# Reshaping a minibinder against an Aquificota peptidase-domain protein

The target is a peptidase S24/S26A/S26B/S26C domain-containing protein from Aquificota: MQQSQQEKPAEILKIFLKAYQITEDKGKIKPIEDIETPLILVENIENFKENCFWVNIKNLWILIAKVPPVVLTKGDFILFREKNKWGMFKYLGEEKEEFILTDAKEKRKTKVKKDIIFSLSLFGKILRVQNKV

The starting design was a 79-residue minibinder: SKAAEEFNKAVKKFRKELNKEIKGMTVDEVRKLFKDPKFQKKQQKKLKKLLGGKYSDEEIKKMTLINMYLVLLDFVLPN

Here is the predicted structure of the unmutated complex.
Amino acid sequence: MQQSQQEKPAEILKIFLKAYQITEDKGKIKPIEDIETPLILVENIENFKENCFWVNIKNLWILIAKVPPVVLTKGDFILFREKNKWGMFKYLGEEKEEFILTDAKEKRKTKVKKDIIFSLSLFGKILRVQNKV
Amino acid sequence: SKAAEEFNKAVKKFRKELNKEIKGMTVDEVRKLFKDPKFQKKQQKKLKKLLGGKYSDEEIKKMTLINMYLVLLDFVLPN
Repeated sequence: MQQSQQEKPAEILKIFLKAYQITEDKGKIKPIEDIETPLILVENIENFKENCFWVNIKNLWILIAKVPPVVLTKGDFILFREKNKWGMFKYLGEEKEEFILTDAKEKRKTKVKKDIIFSLSLFGKILRVQNKV
Repeated sequence: SKAAEEFNKAVKKFRKELNKEIKGMTVDEVRKLFKDPKFQKKQQKKLKKLLGGKYSDEEIKKMTLINMYLVLLDFVLPN
């Protein structure tokens, strides 16, 4: 009979997501044009659109899910601004009232107080990183 | 399930009320407000009441931080 070819791959697999440009020196957030984003197996497209967005920093495009740091899993990557410089950091967990992060190459650990979540210096979880616009 | 529906309804109401409370404020004002321990305890009490007192104080503290963070992100990332 009819077997599993009921998908609308072109319409379901590509959606426009909100995008923002972020500056390093001032941390200024500016909306930019929405980005057409290919997706695979998304159950709730509207929920995904509400909870995911692109960030452009320099030449990188970073897809971010709105995952609060208190619910991150060890090994998740986040976008974090340290000393006026945005970077990709690996979440290692928490100790008492601090989050434990390491840089992407795992060369240096950094501890940050949990109230950092309200400073707009931390976005996560990172889902994709790509160089093209 | 009815329990998941009640939870989601309470959380939605909490975020909706918080959005109303910060309407018209600047980003810097909201950040300062959200960092204030007295304000956080106020929000914890509100969320605890909305959830019917079914959760520990630590669970409420965590859920409050989660939902305040989400409200802040939506406040600074325009649709």

The binder's second and fourth helices met a largely hydrophobic target surface around Ile117, Phe118 and Leu120. The fourth also ran past target Lys66, Pro68 and Val70, and the binder's tail reached target Tyr20 and Pro31. Structures and binding effects here were all computed, and none has been tested experimentally.

## Mutant 1: Leu72Phe

Binder Leu72, in the fourth helix, rested against target Phe118 and Leu120. Leu72Phe amounted to a predicted improvement and became the current lead. The new ring kept only the Phe118 contact, while binder Lys35 reached target Asp115 and Tyr69 lost a hydrogen bond. Pairing aromatic rings may have helped in this setting.

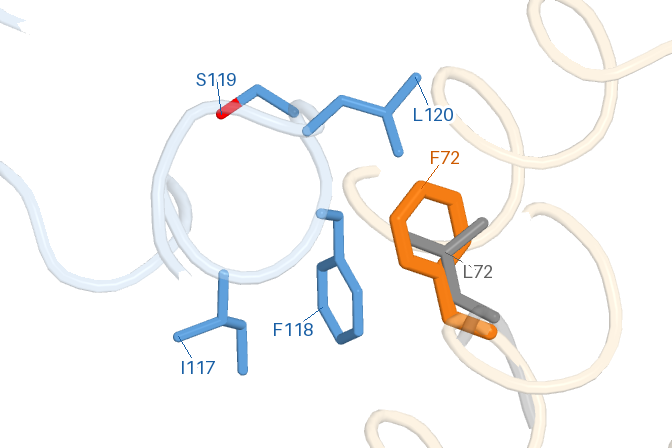
Leu72Phe beside target Phe118 and Leu120, with the old side chain gray, the new one orange and target residues blue. Here and below, any dashes link polar atoms that lie close in one sampled model; the text goes by what most predictions agree on, which may be fewer bonds.

## Mutant 2: Leu73Gln

Next along the helix, binder Leu73 lay against target Lys66 and Phe123. With Leu73Gln in place, the binder was predicted to underperform the current lead. Glutamine only grazed target Leu122 and Phe123, suggesting that a polar amide suited this greasy spot poorly.

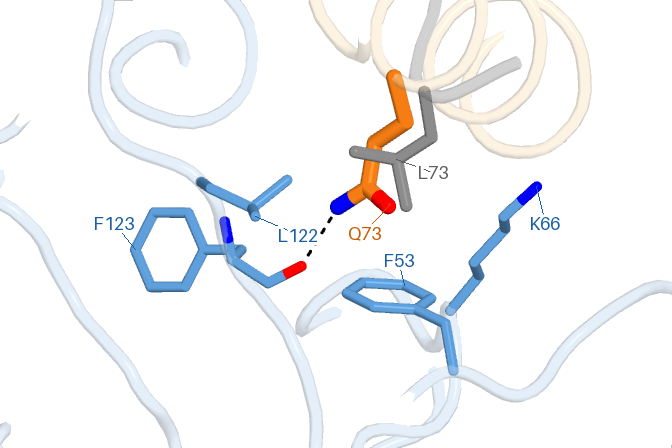
Leu73Gln near target Lys66, Leu122 and Phe123.

## Mutant 3: Arg31Lys and Phe72Leu

Binder Arg31, in the second helix, touched target Phe118 and Ser119, and binder Phe72 also met Phe118. Together, Arg31Lys and Phe72Leu greatly weakened predicted binding. Lysine shifted to target Ser119 and Leu120, leucine regained Leu120, and contacts with target Asp115, Val70 and Val71 disappeared elsewhere. Neither replacement could be blamed individually.

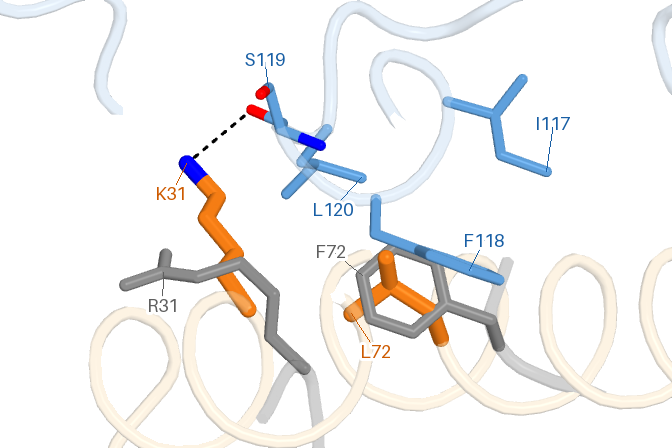
Arg31Lys and Phe72Leu around target Phe118, Ser119 and Leu120.

## Mutant 4: Arg31Gln and Leu70Ile

Binder Arg31 sat against target Phe118 and Ser119, while Leu70, in the fourth helix, just brushed target Lys66. The binder with Arg31Gln and Leu70Ile was predicted to outbind the current lead, so both were kept. Glutamine hydrogen-bonded to the target's Phe118 backbone, and isoleucine remained peripheral. That bond may have helped, though the replacements were never separated.

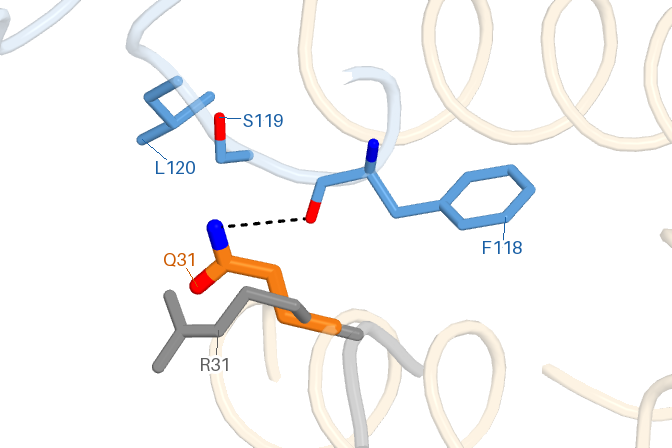
Arg31Gln beside target Phe118, Ser119 and Leu120.

## Mutant 5: Phe34His and Met68Ala

Binder Phe34 and Met68 converged on target Phe118 from the second and fourth helices. For Phe34His with Met68Ala, the predicted verdict was unfavorable. Both new residues still touched the ring, but binder Lys35 no longer did. A more polar neighbor and a smaller one together probably enclosed it less well.

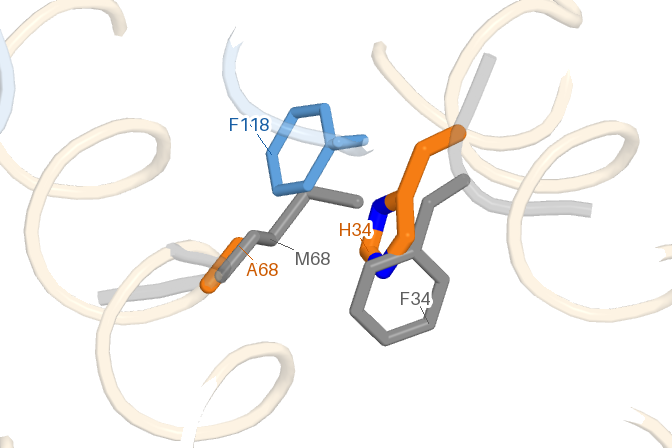
Phe34His and Met68Ala around target Phe118.

## Mutant 6: Tyr69Leu

Binder Tyr69, in the fourth helix, contacted target Lys66, Val67, Pro68 and Ile117 and hydrogen-bonded to the backbone of target Gly124. Tyr69Leu came out as a large predicted setback. Leucine retained only Pro68 and Ile117, apparently lacking the reach and flat face to span this site.

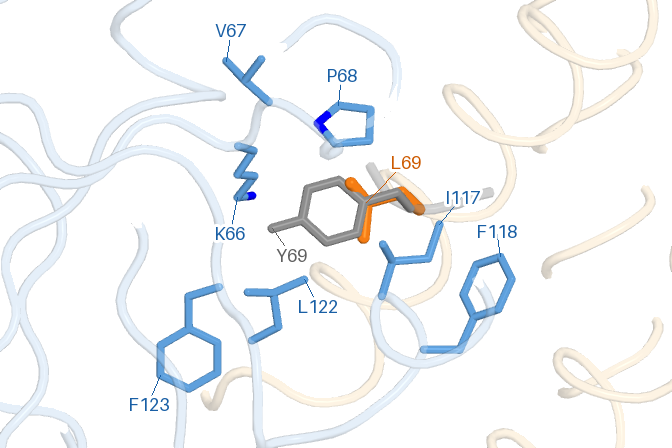
Tyr69Leu among target Lys66, Val67, Pro68 and Ile117.

## Mutant 7: Met68Ala

Binder Met68, which leaned on target Phe118, was now replaced on its own. With Met68Ala in place, the model fell behind the current lead in predicted binding. Alanine still touched the ring but presumably covered less of it. This replacement could therefore have explained mutant 5's decline, leaving histidine's effect unresolved.

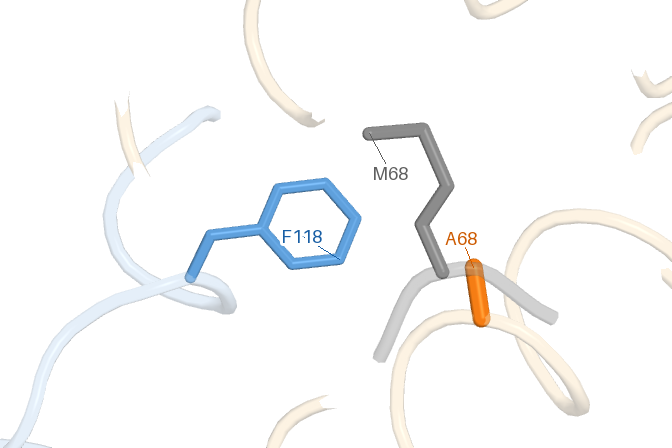
Met68Ala next to target Phe118.

## Mutant 8: Pro78Asp

In the binder's tail, Pro78 nestled against target Tyr20 and Pro31, and its backbone hydrogen-bonded to Tyr20. Pro78Asp weakened predicted binding. Aspartate found no lasting contact, suggesting that proline's rigid, nonpolar ring had helped hold the tail in place.

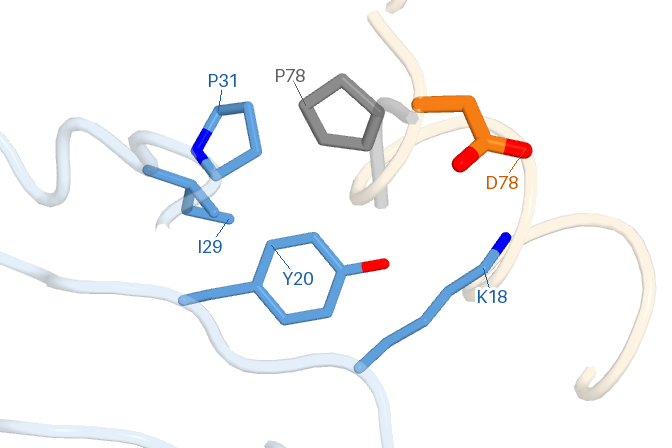
Pro78Asp near target Tyr20, Ile29 and Pro31.

## Mutant 9: Ile66Lys and Tyr69Phe

In the fourth helix, binder Ile66 touched target Pro68 and Val71, while Tyr69 spanned target Lys66 through Pro68 and Ile117, hydrogen-bonding to Gly124. The binder with Ile66Lys and Tyr69Phe was expected to outbind the current lead and replaced it.

Lysine kept the Pro68 contact. Phenylalanine gave up the hydrogen bond but kept tyrosine's other partners and added packing with target Leu122, Phe123 and Gly124. The ring may have settled better without its hydroxyl, although lysine could also have contributed.

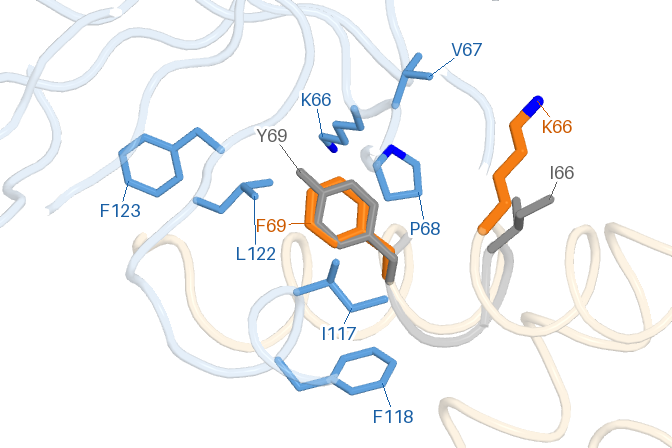
Ile66Lys and Tyr69Phe near target Pro68, Ile117, Leu122 and Phe123.

## Mutant 10: Lys62Phe

Binder Lys62, earlier in the fourth helix, lay against target Val70. For Lys62Phe, the computed binding verdict was strongly unfavorable. Phenylalanine still touched Val70, but binder Leu65 lost target Ile117. The stiff ring may have displaced the helix, though the contacts hardly explained so large a drop.

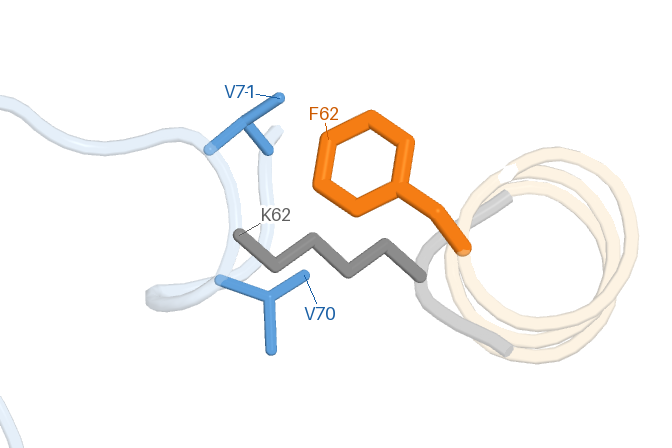
Lys62Phe beside target Val70 and Val71.

## Mutant 11: Lys35Leu and Pro78Trp

Binder Lys35, in the second helix, touched target Asp115 and Phe118, and Pro78 held the tail against target Tyr20 and Pro31. Lys35Leu with Pro78Trp proved a major predicted setback. The complex could not be modeled reliably, so neither the lost charge nor the bulkier tail could be singled out.

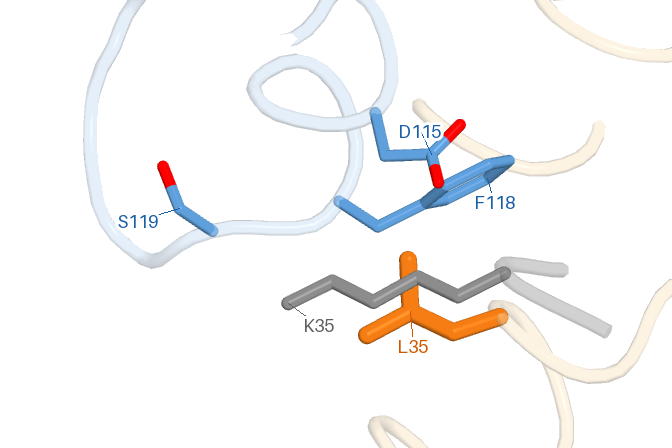
Lys35Leu near target Asp115, Phe118 and Ser119.

## Mutant 12: Pro78Arg

Binder Pro78, the partner of target Tyr20 and Pro31, was replaced alone here. With Pro78Arg in place, the binder was predicted to fall far short of the current lead. Again, no dependable binding arrangement emerged. Since both charges had fared poorly, proline's shape and rigidity seemed the likelier requirement.

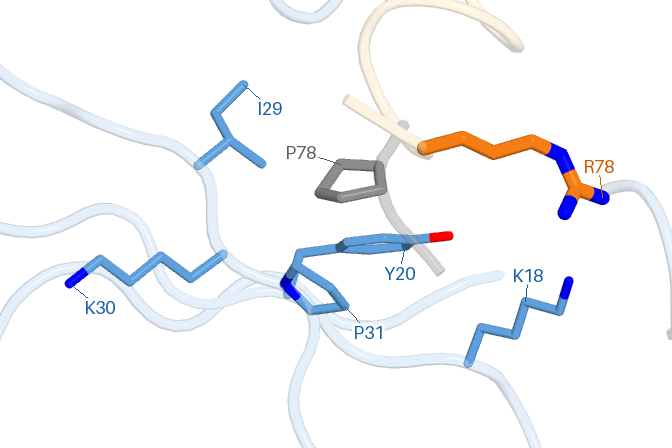
Pro78Arg near target Tyr20, Ile29 and Pro31.

## Mutant 13: Gln31Leu and Leu65Lys

Binder Gln31 hydrogen-bonded to the target's Phe118 backbone, and Leu65, in the fourth helix, bridged target Val70, Ile117 and Phe118. Gln31Leu and Leu65Lys sharply weakened predicted binding. The new leucine touched only target Ser119, and lysine only Ile117. Losing the hydrogen bond, putting charge into a hydrophobic patch, or both could have been responsible.

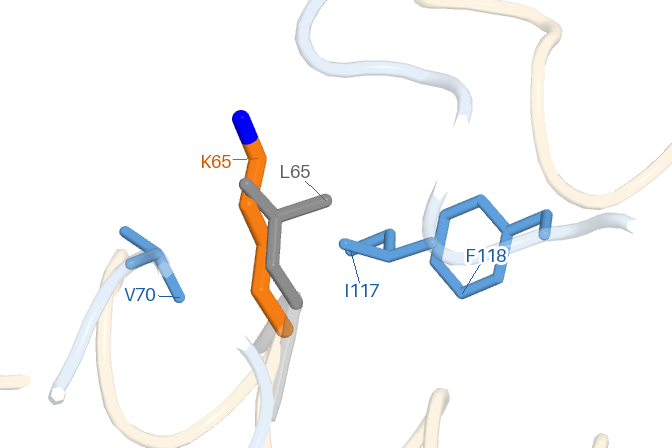
Leu65Lys beside target Val70, Ile117 and Phe118.

## Mutant 14: Phe72Ala and Leu73Val

Binder Phe72 now covered target Phe118 and Leu120, while Leu73 met target Lys66 and Phe123. The binder with Phe72Ala and Leu73Val trailed the current lead badly in the prediction. Alanine scarcely reached Phe118, valine traded Phe123 for target Phe53, and binder Gln31 and Pro78 lost their hydrogen bonds. Shrinking both side chains probably left the interface underfilled.

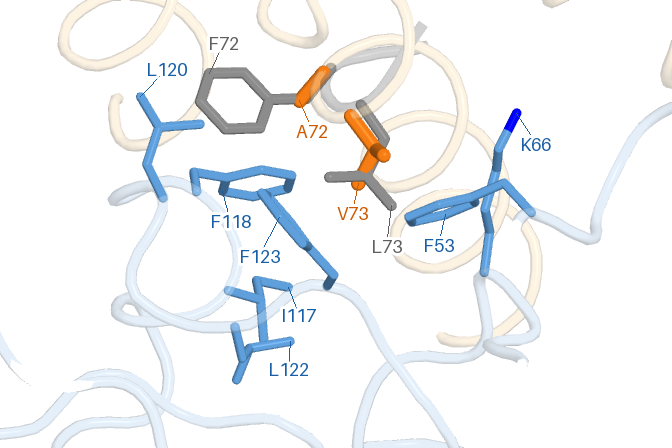
Phe72Ala and Leu73Val near target Phe53, Lys66, Phe118 and Phe123.

## Mutant 15: Met68Ile

Binder Met68 touched only target Phe118. For Met68Ile, the predicted verdict was unfavorable. Isoleucine kept that contact, but binder Lys62 and Leu65 lost target Val70 and Ile117, respectively. Considering alanine's result too, methionine's long, flexible chain seemed to matter beyond simple hydrophobicity.

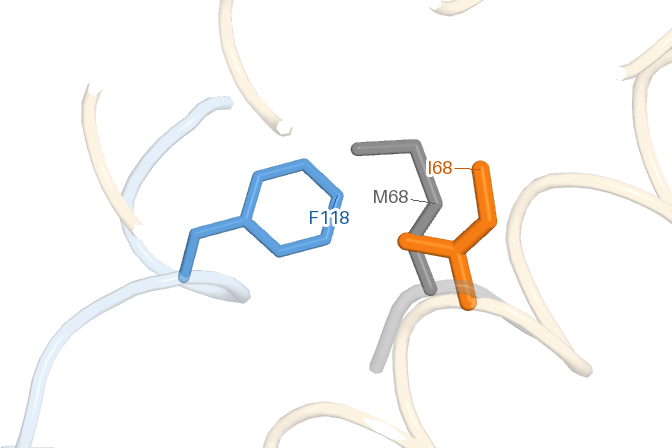
Met68Ile next to target Phe118.

## Mutant 16: Leu65Tyr and Phe72Met

Binder Leu65 touched target Val70, Ile117 and Phe118, and Phe72 touched target Phe118 and Leu120. Leu65Tyr with Phe72Met added up to a large predicted setback. Both positions lost Phe118 while keeping their other partners. New hydrogen bonds from binder Gln31 and Lys35 to target Ser119 apparently could not make up for that packing.

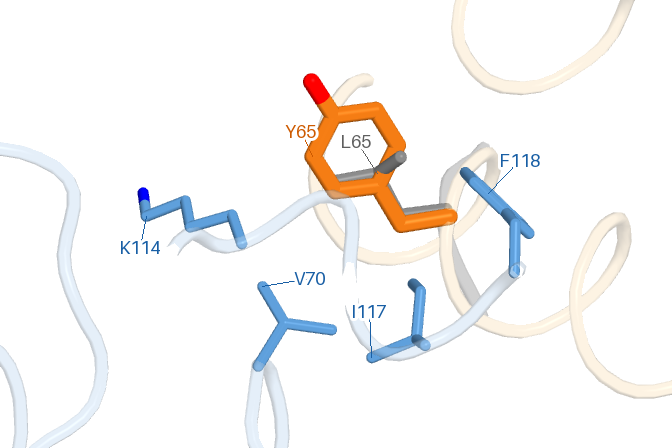
Leu65Tyr beside target Val70, Ile117 and Phe118.

## Mutant 17: Lys61Leu

Binder Lys61, in the fourth helix, only skimmed target Glu97. With Lys61Leu in place, predicted binding roughly matched the current lead, which was retained. Leucine made no persistent contact, and binder Leu65 lost target Ile117. The fleeting charge pairing had probably contributed little.

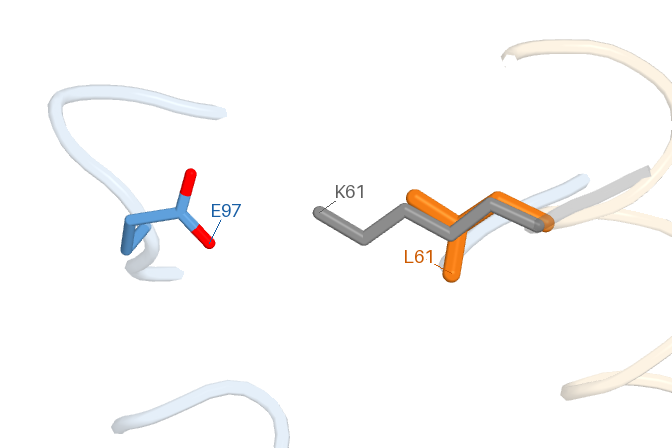
Lys61Leu near target Glu97.

## Mutant 18: Met68Leu and Phe69Gly

Binder Met68 met target Phe118, while Phe69 filled the space among target Lys66 through Pro68, Ile117 and Leu122 through Gly124. Met68Leu and Phe69Gly greatly weakened modeled binding. Leucine kept Phe118, but glycine made only glancing contacts. Removing the ring likely left a cavity and loosened the helix, though leucine's share was unknown.

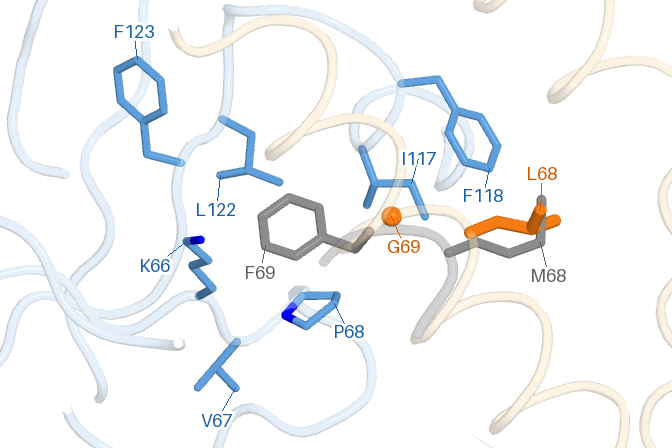
Met68Leu and Phe69Gly near target Pro68, Ile117, Phe118 and Phe123.

## Mutant 19: Phe72Leu

Binder Phe72 lay across target Phe118 and Leu120. The binder with Phe72Leu was predicted to outbind the current lead and took its place. Leucine kept both contacts, binder Gln31 reached target Leu120, and Gln31 and Lys35 gained hydrogen bonds to target Ser119.

This reversed mutant 1, so the preference at position 72 apparently depended on its surroundings. With binder positions 31, 66, 69 and 70 changed, the smaller side chain may have let the second helix settle closer.

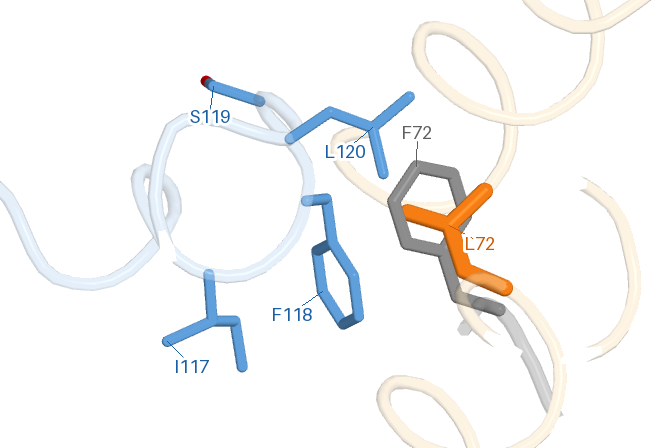
Phe72Leu beside target Phe118, Ser119 and Leu120.

## What this target wants from a binder

Mutant 19 was the best design overall, carrying Arg31Gln, Ile66Lys, Tyr69Phe and Leu70Ile. Its interface was modeled with confidence, and its predicted binding was far better than the starting design's.

Final sequence: SKAAEEFNKAVKKFRKELNKEIKGMTVDEVQKLFKDPKFQKKQQKKLKKLLGGKYSDEEIKKMTLKNMFIVLLDFVLPN

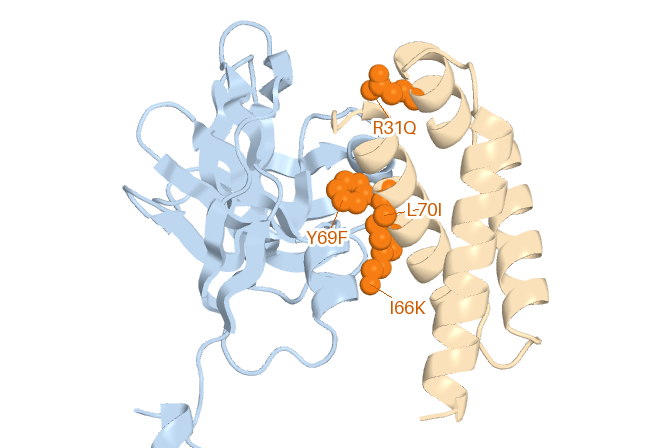
The final complex, with the target pale blue, the binder pale orange and side chains that differ from the start as orange spheres.

The predictions favored a hydrophobic collar around target Phe118, built from binder Phe34, Leu65, Met68 and a sizable nonpolar residue at 72, ultimately leucine. Beside it, they favored an aromatic ring at binder position 69, reaching from target Pro68 to Phe123, and leucine at 73. In the tail, they preferred Pro78 against target Tyr20 and Pro31.

At the edges, the best model used binder Gln31 and Lys35 to hydrogen-bond with the target's Phe118–Ser119 segment, and flexible Lys62 to meet target Val70. Binder Asp74, with its salt bridge to target Lys66, and nonpolar Val76 and Leu77 also made contact but were never varied.

The predictions argued against shrinking binder positions 68 or 69, branching at 68, a polar residue at 73, phenylalanine at 62 and charge at 78. They also favored retesting earlier choices, since the better residue at position 72 changed as the rest of the binder did.